The target is a metallopeptidase family protein from Bacillota, possibly one domain of a longer chain; metallopeptidases are enzymes that use a bound metal to cut peptide bonds. The binder is a nanobody of 115 residues, numbered sequentially along the chain. Every structure and outcome here is a computer model's prediction, and none has been tested at the bench.

Target sequence: MEYDRFQEILQEEAEKIPEKFYEGLNGGVIISEETKLSPYAQNNDLYIAGQYLHSYQMGKQIVIYYGSMMRLFGYLDDEGMRREIARVLRHELKHHIEGRAGIRSLEKWDEEQIAAYLQRGLCAERKREK

Starting binder: EVQLVESGGGLVQAGESLRLSCAASGSNLRVATAGWYRQPPGKQREGVAAIKSDGSTNYAESVKGRFAISKANAKNTVYLQMNSLRPEDTAVYYCEVFQLGRTYWGQGTQVTVSS

Backbone model:
């Protein structure tokens, strides 16, 4: 799959998630061309597909490793790759949402409760998010 | 950097039409969601219409059948065609772009609909 097509699919899958879930994700979702091996890879066969990064200086961002995704799933057709892109994106975004929920415990509204409220409106228009 | 410039606002009579434009730079609208929000006097900003990267559209219930969102990818511009305008449509209209987890806003354009 070509990089530009990968970017199109990633944007399409990102649009399926309510924009409110991205709140506080200062760096957004970045596509890296790197093929990133896990430090635990023994046979060059364990790749990192995505990563949620949090630093004081750079803020919060999600990285999707295009090179890793091509090594792991490049044999799939567009719809197969779409499923894997969506899975990786949602996995990394879940870490962001869980971090926000812990920070907001004092207000008695967590990100899951806010998401459920928004999902009721969106379910009338979109049906299934997951 | 992404920049969004709205135009096409103004003063019109109820029942008339206006077309708003939002020219984007630094973002490719072919791979973005673009939309319009409005802030009526003394009220919170509310969503009006959106067009996704695949061309699918969503509308606020209050504007369905009267407003139409579209884009011209060759011009990197999103439009809001506003027909059958009502005094309650009076607001500052803002262009919004969502791309890869980030949201960008224009400076707004005033629309005033007199009775």
């Amino acid at each position: 799959m070509e990089y530009d097509r990968f970017q199109e699919i990633l944007q399409e899958e990102a649009e399926k998630i309510p924009e409110k879930f991205y709140e506080g994700l200062n760096g957004g979702v970045i596509i890296s061309e790197e093929t990133k091996l896990s430090p635990y890879a023994q046979n060059n066969d364990l790749y990192i597909a995505g990563q949620y990064l949090h630093s004081y200086q750079m803020g919060k961002q999600i990285v999707i490793y295009y090179g890793s995704m091509m090594r792991l799933f490049g044999y799939l057709d567009d719809e197969g790759m779409r499923r894997e892109i969506a899975r990786v994106l949602r996995h990394e975004l879940k870490h962001h949402i869980e971090g926000r929920a812990g920070i907001r415990s004092l207000e008695k509204w967590d990100e899951e409760q806010i998401a459920a409220y928004l999902q009721r409106g969106l379910c009338a228009e979109r049906k299934r998010e997951k | 950097e992404v920049q969004l410039v709205e135009s096409g606002g103004g003063l019109v009579q109820a029942g008339e039409s206006l077309r708003l434009s939002c020219a984007a730079s630094g973002s490719n609208l072919r791979v973005a969601t673009a939309g319009w929000y409005r802030q009526p006097p003394g009220k919170q900003r509310e969503g009006v219409a959106a067009i996704k990267s695949d061309g699918s559209t969503n509308y606020a219930e209050s504007v369905k059948g009267r407003f139409a969102i579209s884009k011209a990818n060759a011009k990197n511009t999103v439009y809001l065609q506003m027909n059958s305008l009502r005094p309650e449509d009076t607001a500052v209209y803002y262009c919004e772009v969502f791309q890869l987890g980030r949201t960008y806003w224009g400076q707004g354009t005033q629309v005033t609909v007199s009775s």

The site runs along a helical face rich in acids (Asp4, Glu8, Glu12, Glu15, Glu19) with Gln7, Leu10, Gln11, Ala14 and Tyr22 among them. Beside it lie the loop Leu25 to Gly28 and two strand residues, Val29 and Ile31.

In the starting pose, the binder's CDR1 places Arg30 in a salt bridge with Glu8, Val31 against Glu8, and Thr33 on Glu15. In CDR2, Lys52 and Ser53 also meet Glu15. In CDR3, Glu96 sits near the target's Glu19, Phe98 and Leu100 cover the middle of the site, and Arg102 rests on Gly27 and Gly28. This is the first incumbent.

## Mutant 1: positions 98 and 100

The replacements are phenylalanine 98 to leucine and leucine 100 to phenylalanine. Phe98 packs on Ala14, Glu15, Glu19 and Tyr22; Leu100 packs on Leu10 and Gln11 and pairs backbone to backbone with Val29. Both also hydrogen-bond to Gln11 through their backbones.

The swap is predicted to impair binding severely, and the incumbent stays. The model settles on no reliable placement, so there are no new contacts to read. Leucine's smaller, non-aromatic side chain may fill the Phe98 site poorly.

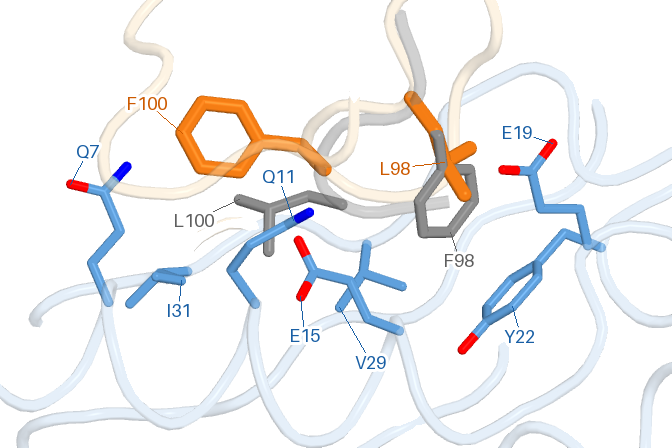
Phenylalanine 98 to leucine and leucine 100 to phenylalanine, laid onto the earlier pose near Gln11, Glu19 and Val29 (old side chains gray, new orange, target blue). In every panel, a dashed line is a polar contact in that particular model; a bond that most other predictions lack is treated as absent in the text.

## Mutant 2: positions 53, 100 and 101

Here serine 53 goes to tyrosine, leucine 100 to asparagine and glycine 101 to isoleucine. Ser53 hydrogen-bonds to Glu15 through both backbone and side chain, Leu100 is as before, and Gly101 lies lightly against Tyr22, Leu25, Gly28 and Val29.

Computed binding goes down sharply; the incumbent is unchanged. Again the pose is unreliable. Polar asparagine is probably a poor stand-in for leucine beside Leu10, though the three replacements cannot be separated.

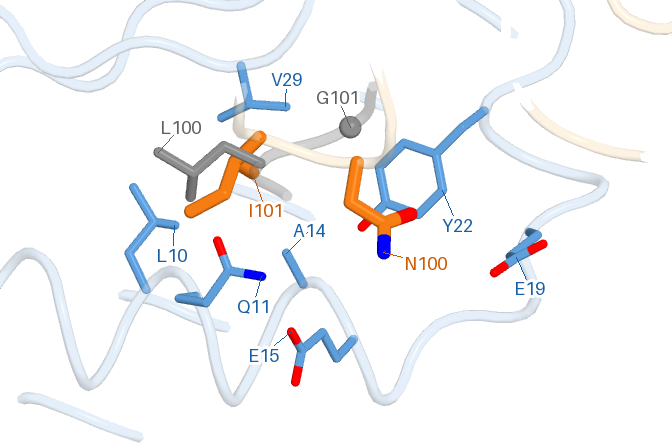
Leucine 100 to asparagine and glycine 101 to isoleucine, with Leu10, Gln11, Tyr22 and Val29 of the target.

## Mutant 3: positions 33, 98 and 101

Threonine 33 becomes isoleucine, phenylalanine 98 tyrosine and glycine 101 tryptophan. Thr33 packs on Glu15 and hydrogen-bonds to it through backbone and side chain; Phe98 and Gly101 have the contacts already described.

The modelled interface deteriorates greatly, and the incumbent holds. No dependable pose emerges. One likely factor is that isoleucine cannot make threonine's side-chain hydrogen bond to Glu15.

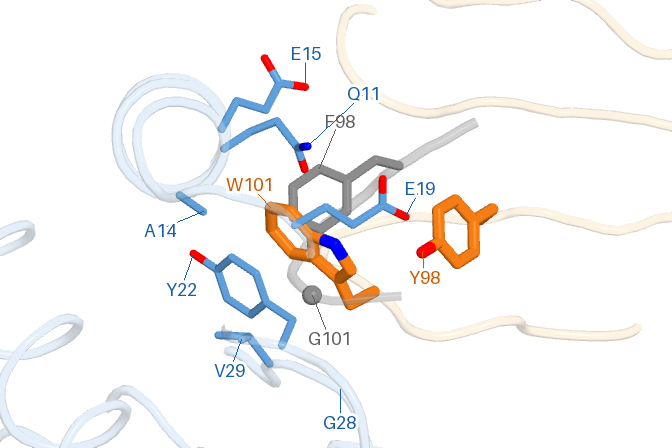
Phenylalanine 98 to tyrosine and glycine 101 to tryptophan, near Ala14, Glu19, Tyr22 and Val29.

## Mutant 4: positions 32 and 33

Alanine 32, which only grazes Gln11 and Glu15, is changed to threonine, and threonine 33 to histidine.

This mutant is predicted to bind far less well, so the incumbent remains. Thr32 still only grazes the same residues. His33 packs on Glu15 but makes neither of threonine's hydrogen bonds, while Arg30 loses its salt bridge with Glu8 and Lys52 its packing on Glu15. The lost polar contacts plausibly account for the drop.

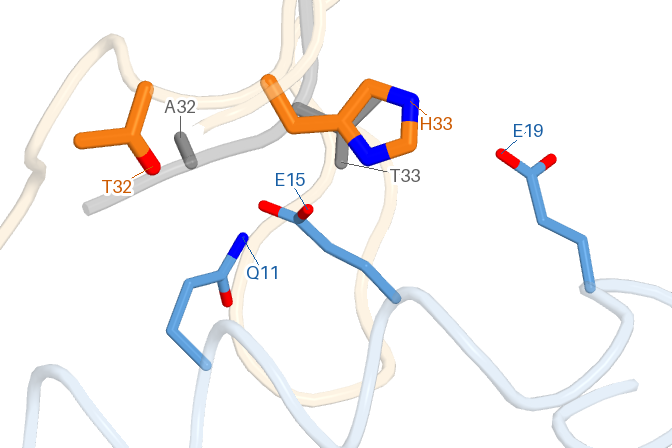
Alanine 32 to threonine and threonine 33 to histidine, beside Gln11, Glu15 and Glu19.

## Mutant 5: positions 53 and 101

Two small replacements: serine 53, doubly hydrogen-bonded to Glu15, to asparagine, and glycine 101, with its light contacts around Tyr22 and Val29, to serine.

Computed binding again falls steeply, with no change of incumbent. The pose is lost, and the contacts do not show why such modest changes should cost so much.

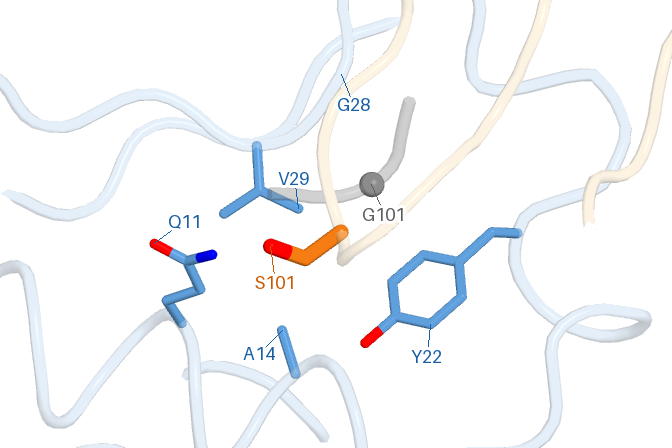
Glycine 101 to serine, near Tyr22, Gly28 and Val29.

## Mutant 6: positions 31 and 96

Valine 31, packed on Glu8, goes to histidine, and glutamate 96, a negative charge close to the target's negative Glu19, goes to lysine.

The pair is predicted to improve binding clearly and becomes the new incumbent, carrying His31 and Lys96 forward. Lys96 forms a salt bridge with Glu19, and His31 still packs on Glu8, although Arg30 loses its bridge to Glu8. Exchanging repulsion for attraction at position 96 is the likely gain, but the two replacements are not tested apart.

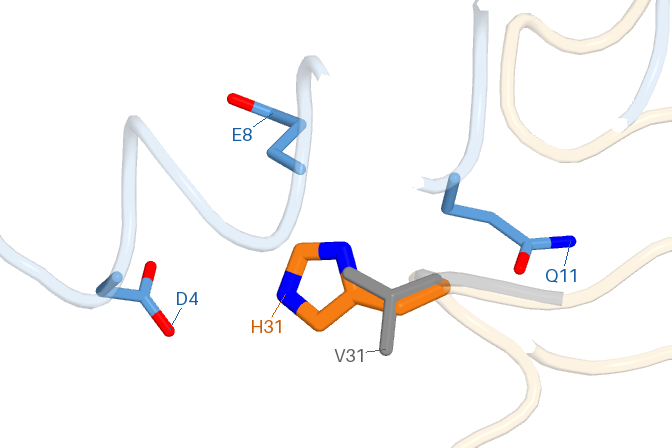
Valine 31 to histidine, near Asp4, Glu8 and Gln11.

## Mutant 7: positions 31, 32 and 52

Histidine 31, on Glu8, goes to isoleucine; alanine 32, grazing Gln11 and Glu15, to phenylalanine; and lysine 52, packed on Glu15, to tyrosine.

The modelled interface deteriorates badly, and the incumbent stands. Ile31 packs on Glu8 and Gln11, and Tyr52 still packs on Glu15, but Phe32 merely grazes Gln11. Thr33 gains a hydrogen bond to Gln11 while losing its backbone bond to Glu15 and its packing there. Losing lysine's positive charge near Glu15 may contribute.

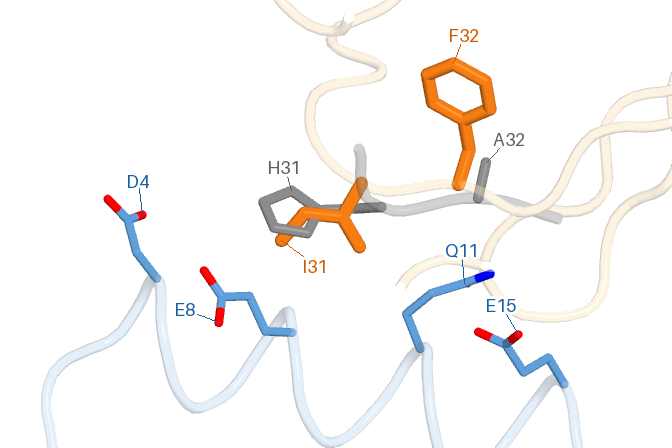
Histidine 31 to isoleucine and alanine 32 to phenylalanine, near Glu8, Gln11 and Glu15.

## Mutant 8: positions 98 and 100 again

The first pair returns on the new incumbent: phenylalanine 98 to leucine and leucine 100 to phenylalanine. Phe98 has its original contacts, and Leu100 now packs on Val29 as well as Leu10 and Gln11.

It is predicted to impair binding severely here too, so nothing is carried forward. This time the pose is readable. Leu98 keeps its backbone bond to Gln11 but packs only on Glu19; Phe100 adds Gln7 and Ile31, and Thr103 gains a hydrogen bond to Glu19. The smaller side chain at 98 gives up Ala14, Glu15 and Tyr22, a likely cost that the gains do not cover.

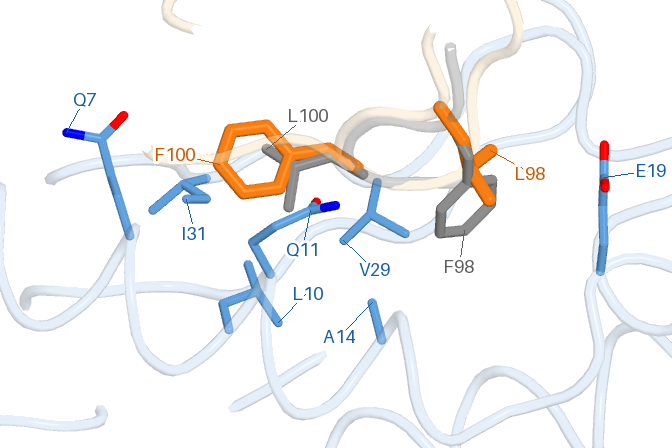
Phenylalanine 98 to leucine and leucine 100 to phenylalanine, near Leu10, Ala14, Glu19 and Ile31.

## Mutant 9: positions 33 and 101

Threonine 33, bonded to and packed on Glu15, becomes aspartate, and glycine 101, lightly placed by Tyr22 and Val29, becomes isoleucine.

Computed binding drops heavily; the incumbent survives. There is no trustworthy pose. Aspartate would bring a negative charge towards Glu15, a probable source of repulsion.

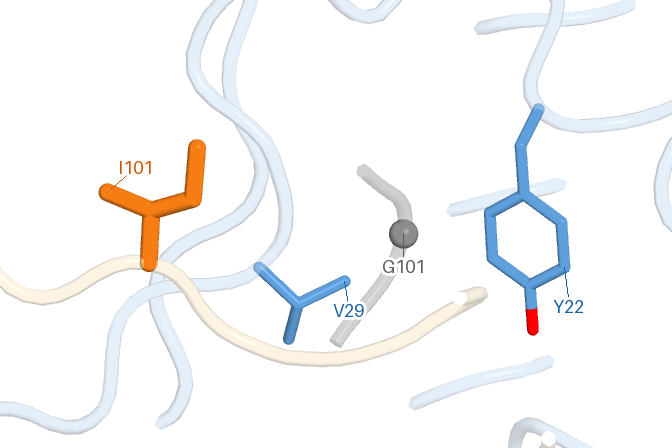
Glycine 101 to isoleucine, laid onto the earlier pose beside Tyr22 and Val29.

## Mutant 10: positions 54, 98 and 103

Aspartate 54, without a steady target contact, goes to serine; phenylalanine 98, packed on Ala14, Glu15, Glu19 and Tyr22, to tryptophan; and threonine 103, grazing Glu19, to serine.

Computed binding goes up clearly, and all three replacements enter the new incumbent. Trp98 keeps every contact of Phe98, Ser54 grazes Glu15, and Ser103 has no steady contact. Leu100 gains packing on Ile31, while Thr33 keeps only its side-chain hydrogen bond to Glu15. Tryptophan's larger aromatic surface may help, but the share of each replacement is unknown.

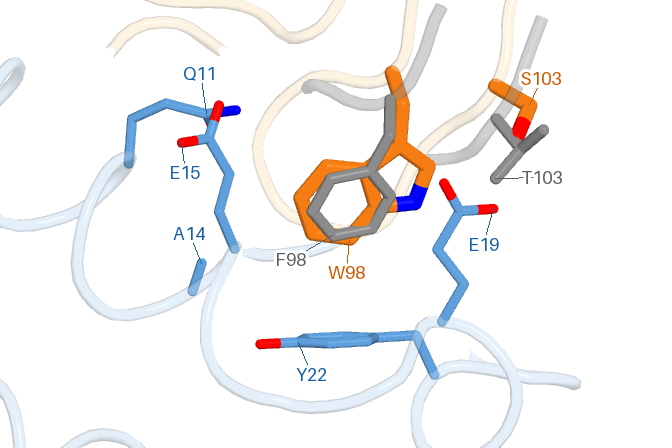
Phenylalanine 98 to tryptophan and threonine 103 to serine, near Gln11, Ala14, Glu19 and Tyr22.

## Mutant 11: positions 33, 53 and 101

Threonine 33, hydrogen-bonded to Glu15, goes to asparagine; serine 53, doubly bonded to Glu15, to phenylalanine; and glycine 101, grazing Tyr22, Leu25 and Gly28, to tyrosine.

The mutant is predicted to bind much more weakly, leaving the incumbent in place. The pose does not hold. Phenylalanine cannot replace serine's side-chain hydrogen bond, which may be part of the problem.

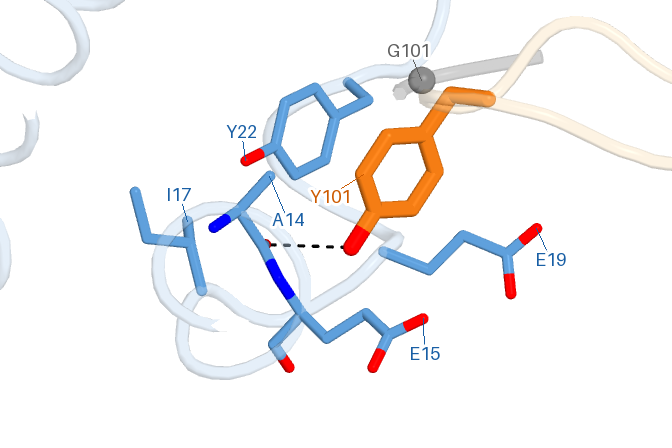
Glycine 101 to tyrosine, near Ala14, Glu19 and Tyr22.

## Mutant 12: positions 99 and 100

Glutamine 99, grazing Gln7 and Gln11, becomes asparagine. Leucine 100, packed on Leu10, Gln11, Val29 and Ile31, becomes glutamine.

The modelled interface worsens greatly, and the incumbent stays. Asn99 grazes only Gln11. Gln100 keeps the backbone bonds and gains side-chain hydrogen bonds to Gln7 and the backbone of Val29, yet packs only on Val29. The loss of greasy contact with Leu10 and Ile31 probably outweighs the new polar ones.

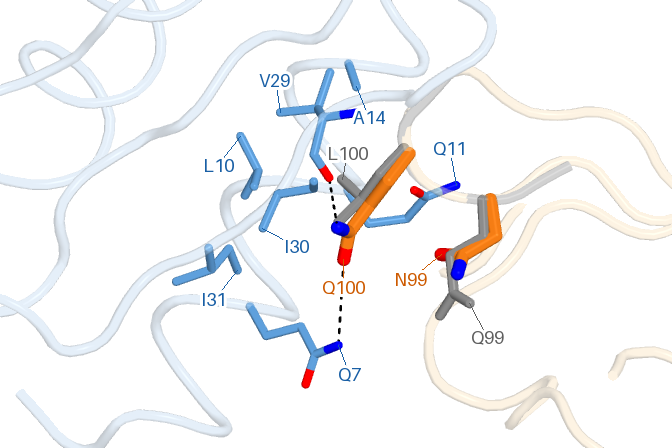
Glutamine 99 to asparagine and leucine 100 to glutamine, near Gln7, Leu10, Val29 and Ile31.

## Mutant 13: positions 33 and 52

Threonine 33, hydrogen-bonded to Glu15, goes to aspartate, and lysine 52, packed on Glu15, to glutamate.

Predicted binding collapses, and the incumbent is kept. No firm pose remains. Two added acids near Glu15 make charge repulsion the natural suspect.

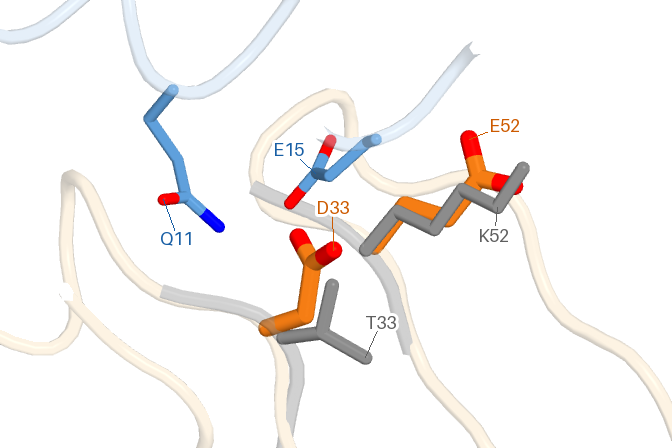
Threonine 33 to aspartate and lysine 52 to glutamate, laid onto the earlier pose by Gln11 and Glu15.

## Mutant 14: positions 31, 32 and 98

Histidine 31, packed on Gln7 and Glu8, goes to isoleucine; alanine 32, grazing Gln11 and Glu15, to phenylalanine; and tryptophan 98, spread over Ala14, Glu15, Glu19 and Tyr22, to lysine.

Computed binding goes down by a large margin, so the incumbent is untouched. The placement becomes unreliable. Lysine has charge to offer the acids but no aromatic surface, a likely weakness at position 98.

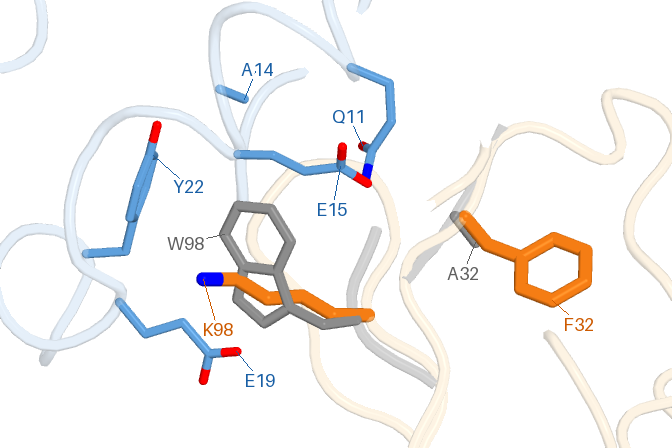
Tryptophan 98 to lysine and alanine 32 to phenylalanine, laid onto the earlier pose near Ala14, Glu15 and Tyr22.

## Mutant 15: positions 31 and 98

Histidine 31, on Gln7 and Glu8, again goes to isoleucine, and tryptophan 98, with the same broad packing, to arginine.

This is predicted to impair binding severely; the incumbent persists. Ile31 only grazes Gln11. Arg98 packs on Glu19 alone and loses the backbone bond to Gln11. Charge seems not to make up for the missing aromatic packing.

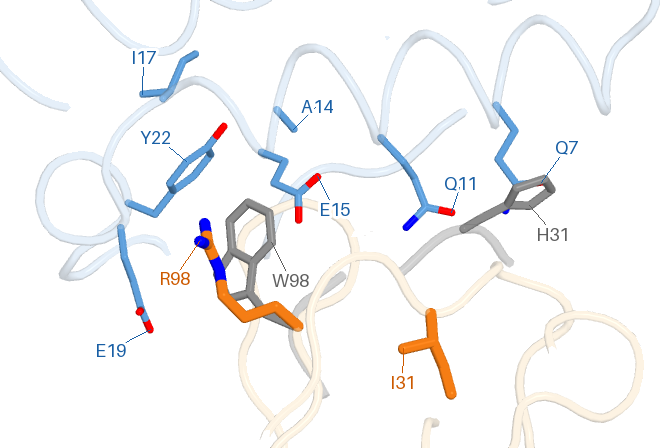
Histidine 31 to isoleucine and tryptophan 98 to arginine, near Gln7, Gln11, Glu19 and Tyr22.

## Mutant 16: positions 30 and 52

Arginine 30, now in a salt bridge with Asp4, becomes serine, and lysine 52, packed on Glu15, becomes histidine.

The modelled interface deteriorates plainly, though less than in most failed mutants, and the incumbent stays. His52 still packs on Glu15, while Ser30 has no steady contact. The lost salt bridge is the simplest explanation.

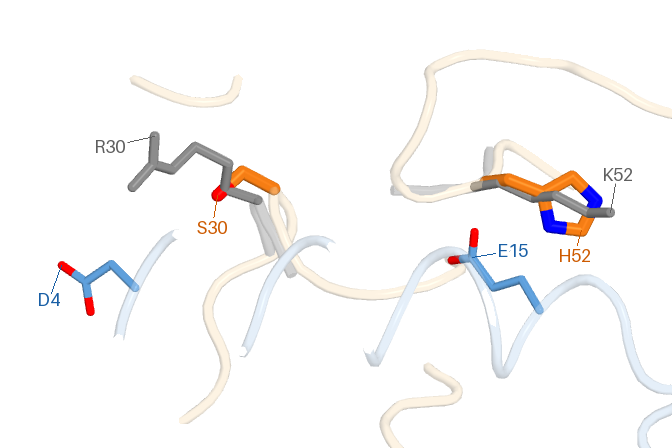
Arginine 30 to serine and lysine 52 to histidine, near Asp4 and Glu15.

## Mutant 17: positions 33 and 100

Threonine 33, hydrogen-bonded to Glu15, goes to histidine, and leucine 100, packed on Leu10, Gln11, Val29 and Ile31, to tryptophan.

Computed binding falls far, and the incumbent remains. Yet the contacts look richer: Trp100 adds Gln7 and a side-chain hydrogen bond to Gln11, His33 packs on Glu15 with a backbone bond, and Arg30 bridges to Glu8. Nothing in them explains the drop.

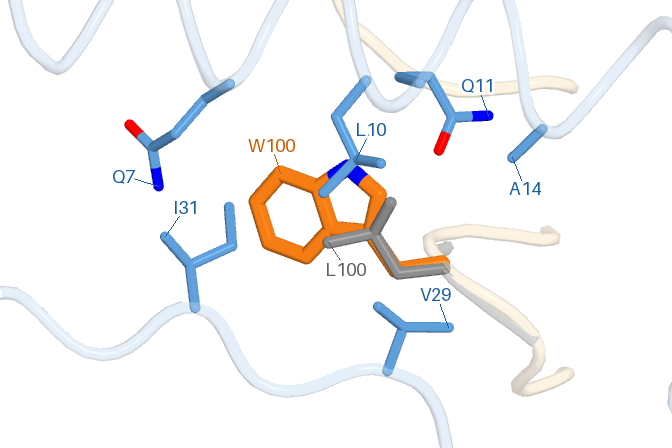
Leucine 100 to tryptophan, near Gln7, Leu10, Val29 and Ile31.

## Mutant 18: positions 33 and 101

Threonine 33, hydrogen-bonded to Glu15, becomes lysine, and glycine 101, grazing Tyr22, Leu25 and Gly28, becomes serine.

The pair is predicted to impair binding plainly, not drastically, and the incumbent is retained. Lys33 packs on Glu15 and bridges to Glu19; Ser101 packs on Tyr22 and hydrogen-bonds to the backbone of Val29; Arg102 gains a bond to the backbone of Gly27. Against that, Lys52 loses Glu15, Leu100 loses Ile31 and Arg102 loses its packing on Gly27. Those losses may outweigh the gains.

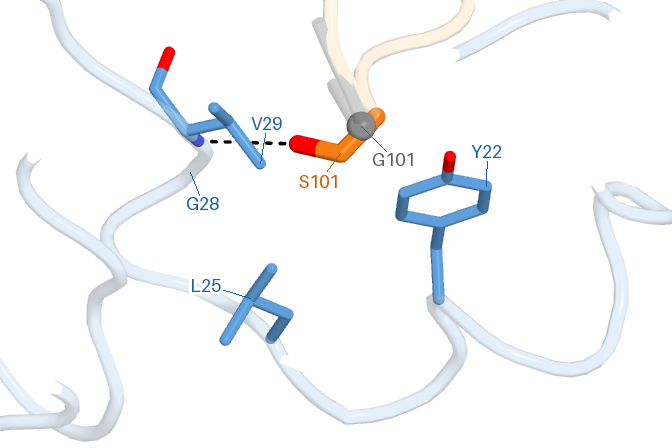
Glycine 101 to serine, near Tyr22, Leu25, Gly28 and Val29.

## Where the incumbent ends

The overall best is the mutant 10 design, with His31, Ser54, Trp98, Lys96 and Ser103. Its computed binding is far better than that of the starting binder.

Final binder: EVQLVESGGGLVQAGESLRLSCAASGSNLRHATAGWYRQPPGKQREGVAAIKSSGSTNYAESVKGRFAISKANAKNTVYLQMNSLRPEDTAVYYCKVWQLGRSYWGQGTQVTVSS

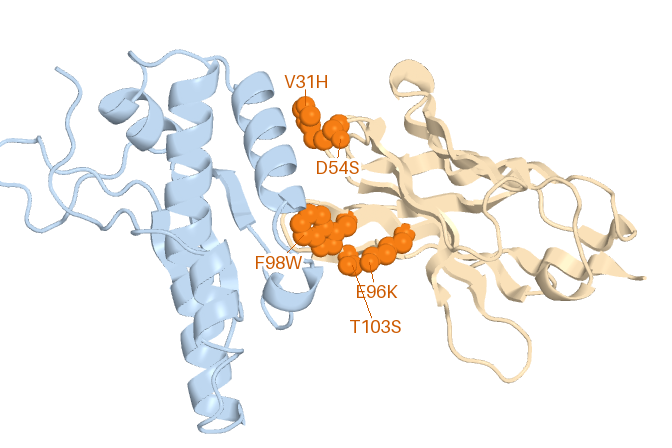
The whole final complex, target pale blue and binder pale orange, with side chains that differ from the start as orange spheres.

## What this target wants from a binder

The predictions favor a broad aromatic side chain at 98, over Ala14, Glu15, Glu19 and Tyr22. Tryptophan sits in the best design and phenylalanine serves before it; leucine, lysine and arginine all lose, as does tyrosine, though always with companions. At 100 they favor leucine, against Leu10, Val29 and Ile31: polar and larger aromatic substitutes fail, again never alone.

The acidic face favors positive charge where it can pair: Lys96 with Glu19, Arg30 with Asp4 and Lys52 near Glu15. Acids brought close to Glu15 fare badly. Positive charge is no cure-all, since it fails at 98 and does not help at 33.

Small side chains suit the rest of the Glu15 contact. Threonine 33 and serine 53 both hydrogen-bond there, and no tested substitute improves on either. Glycine 101 is best left alone, as every larger residue tried comes with a loss, and alanine 32 shows the same pattern. Histidine 31 does better than isoleucine in the mixtures tried, but its own contribution, like that of Ser54 and Ser103, remains unresolved.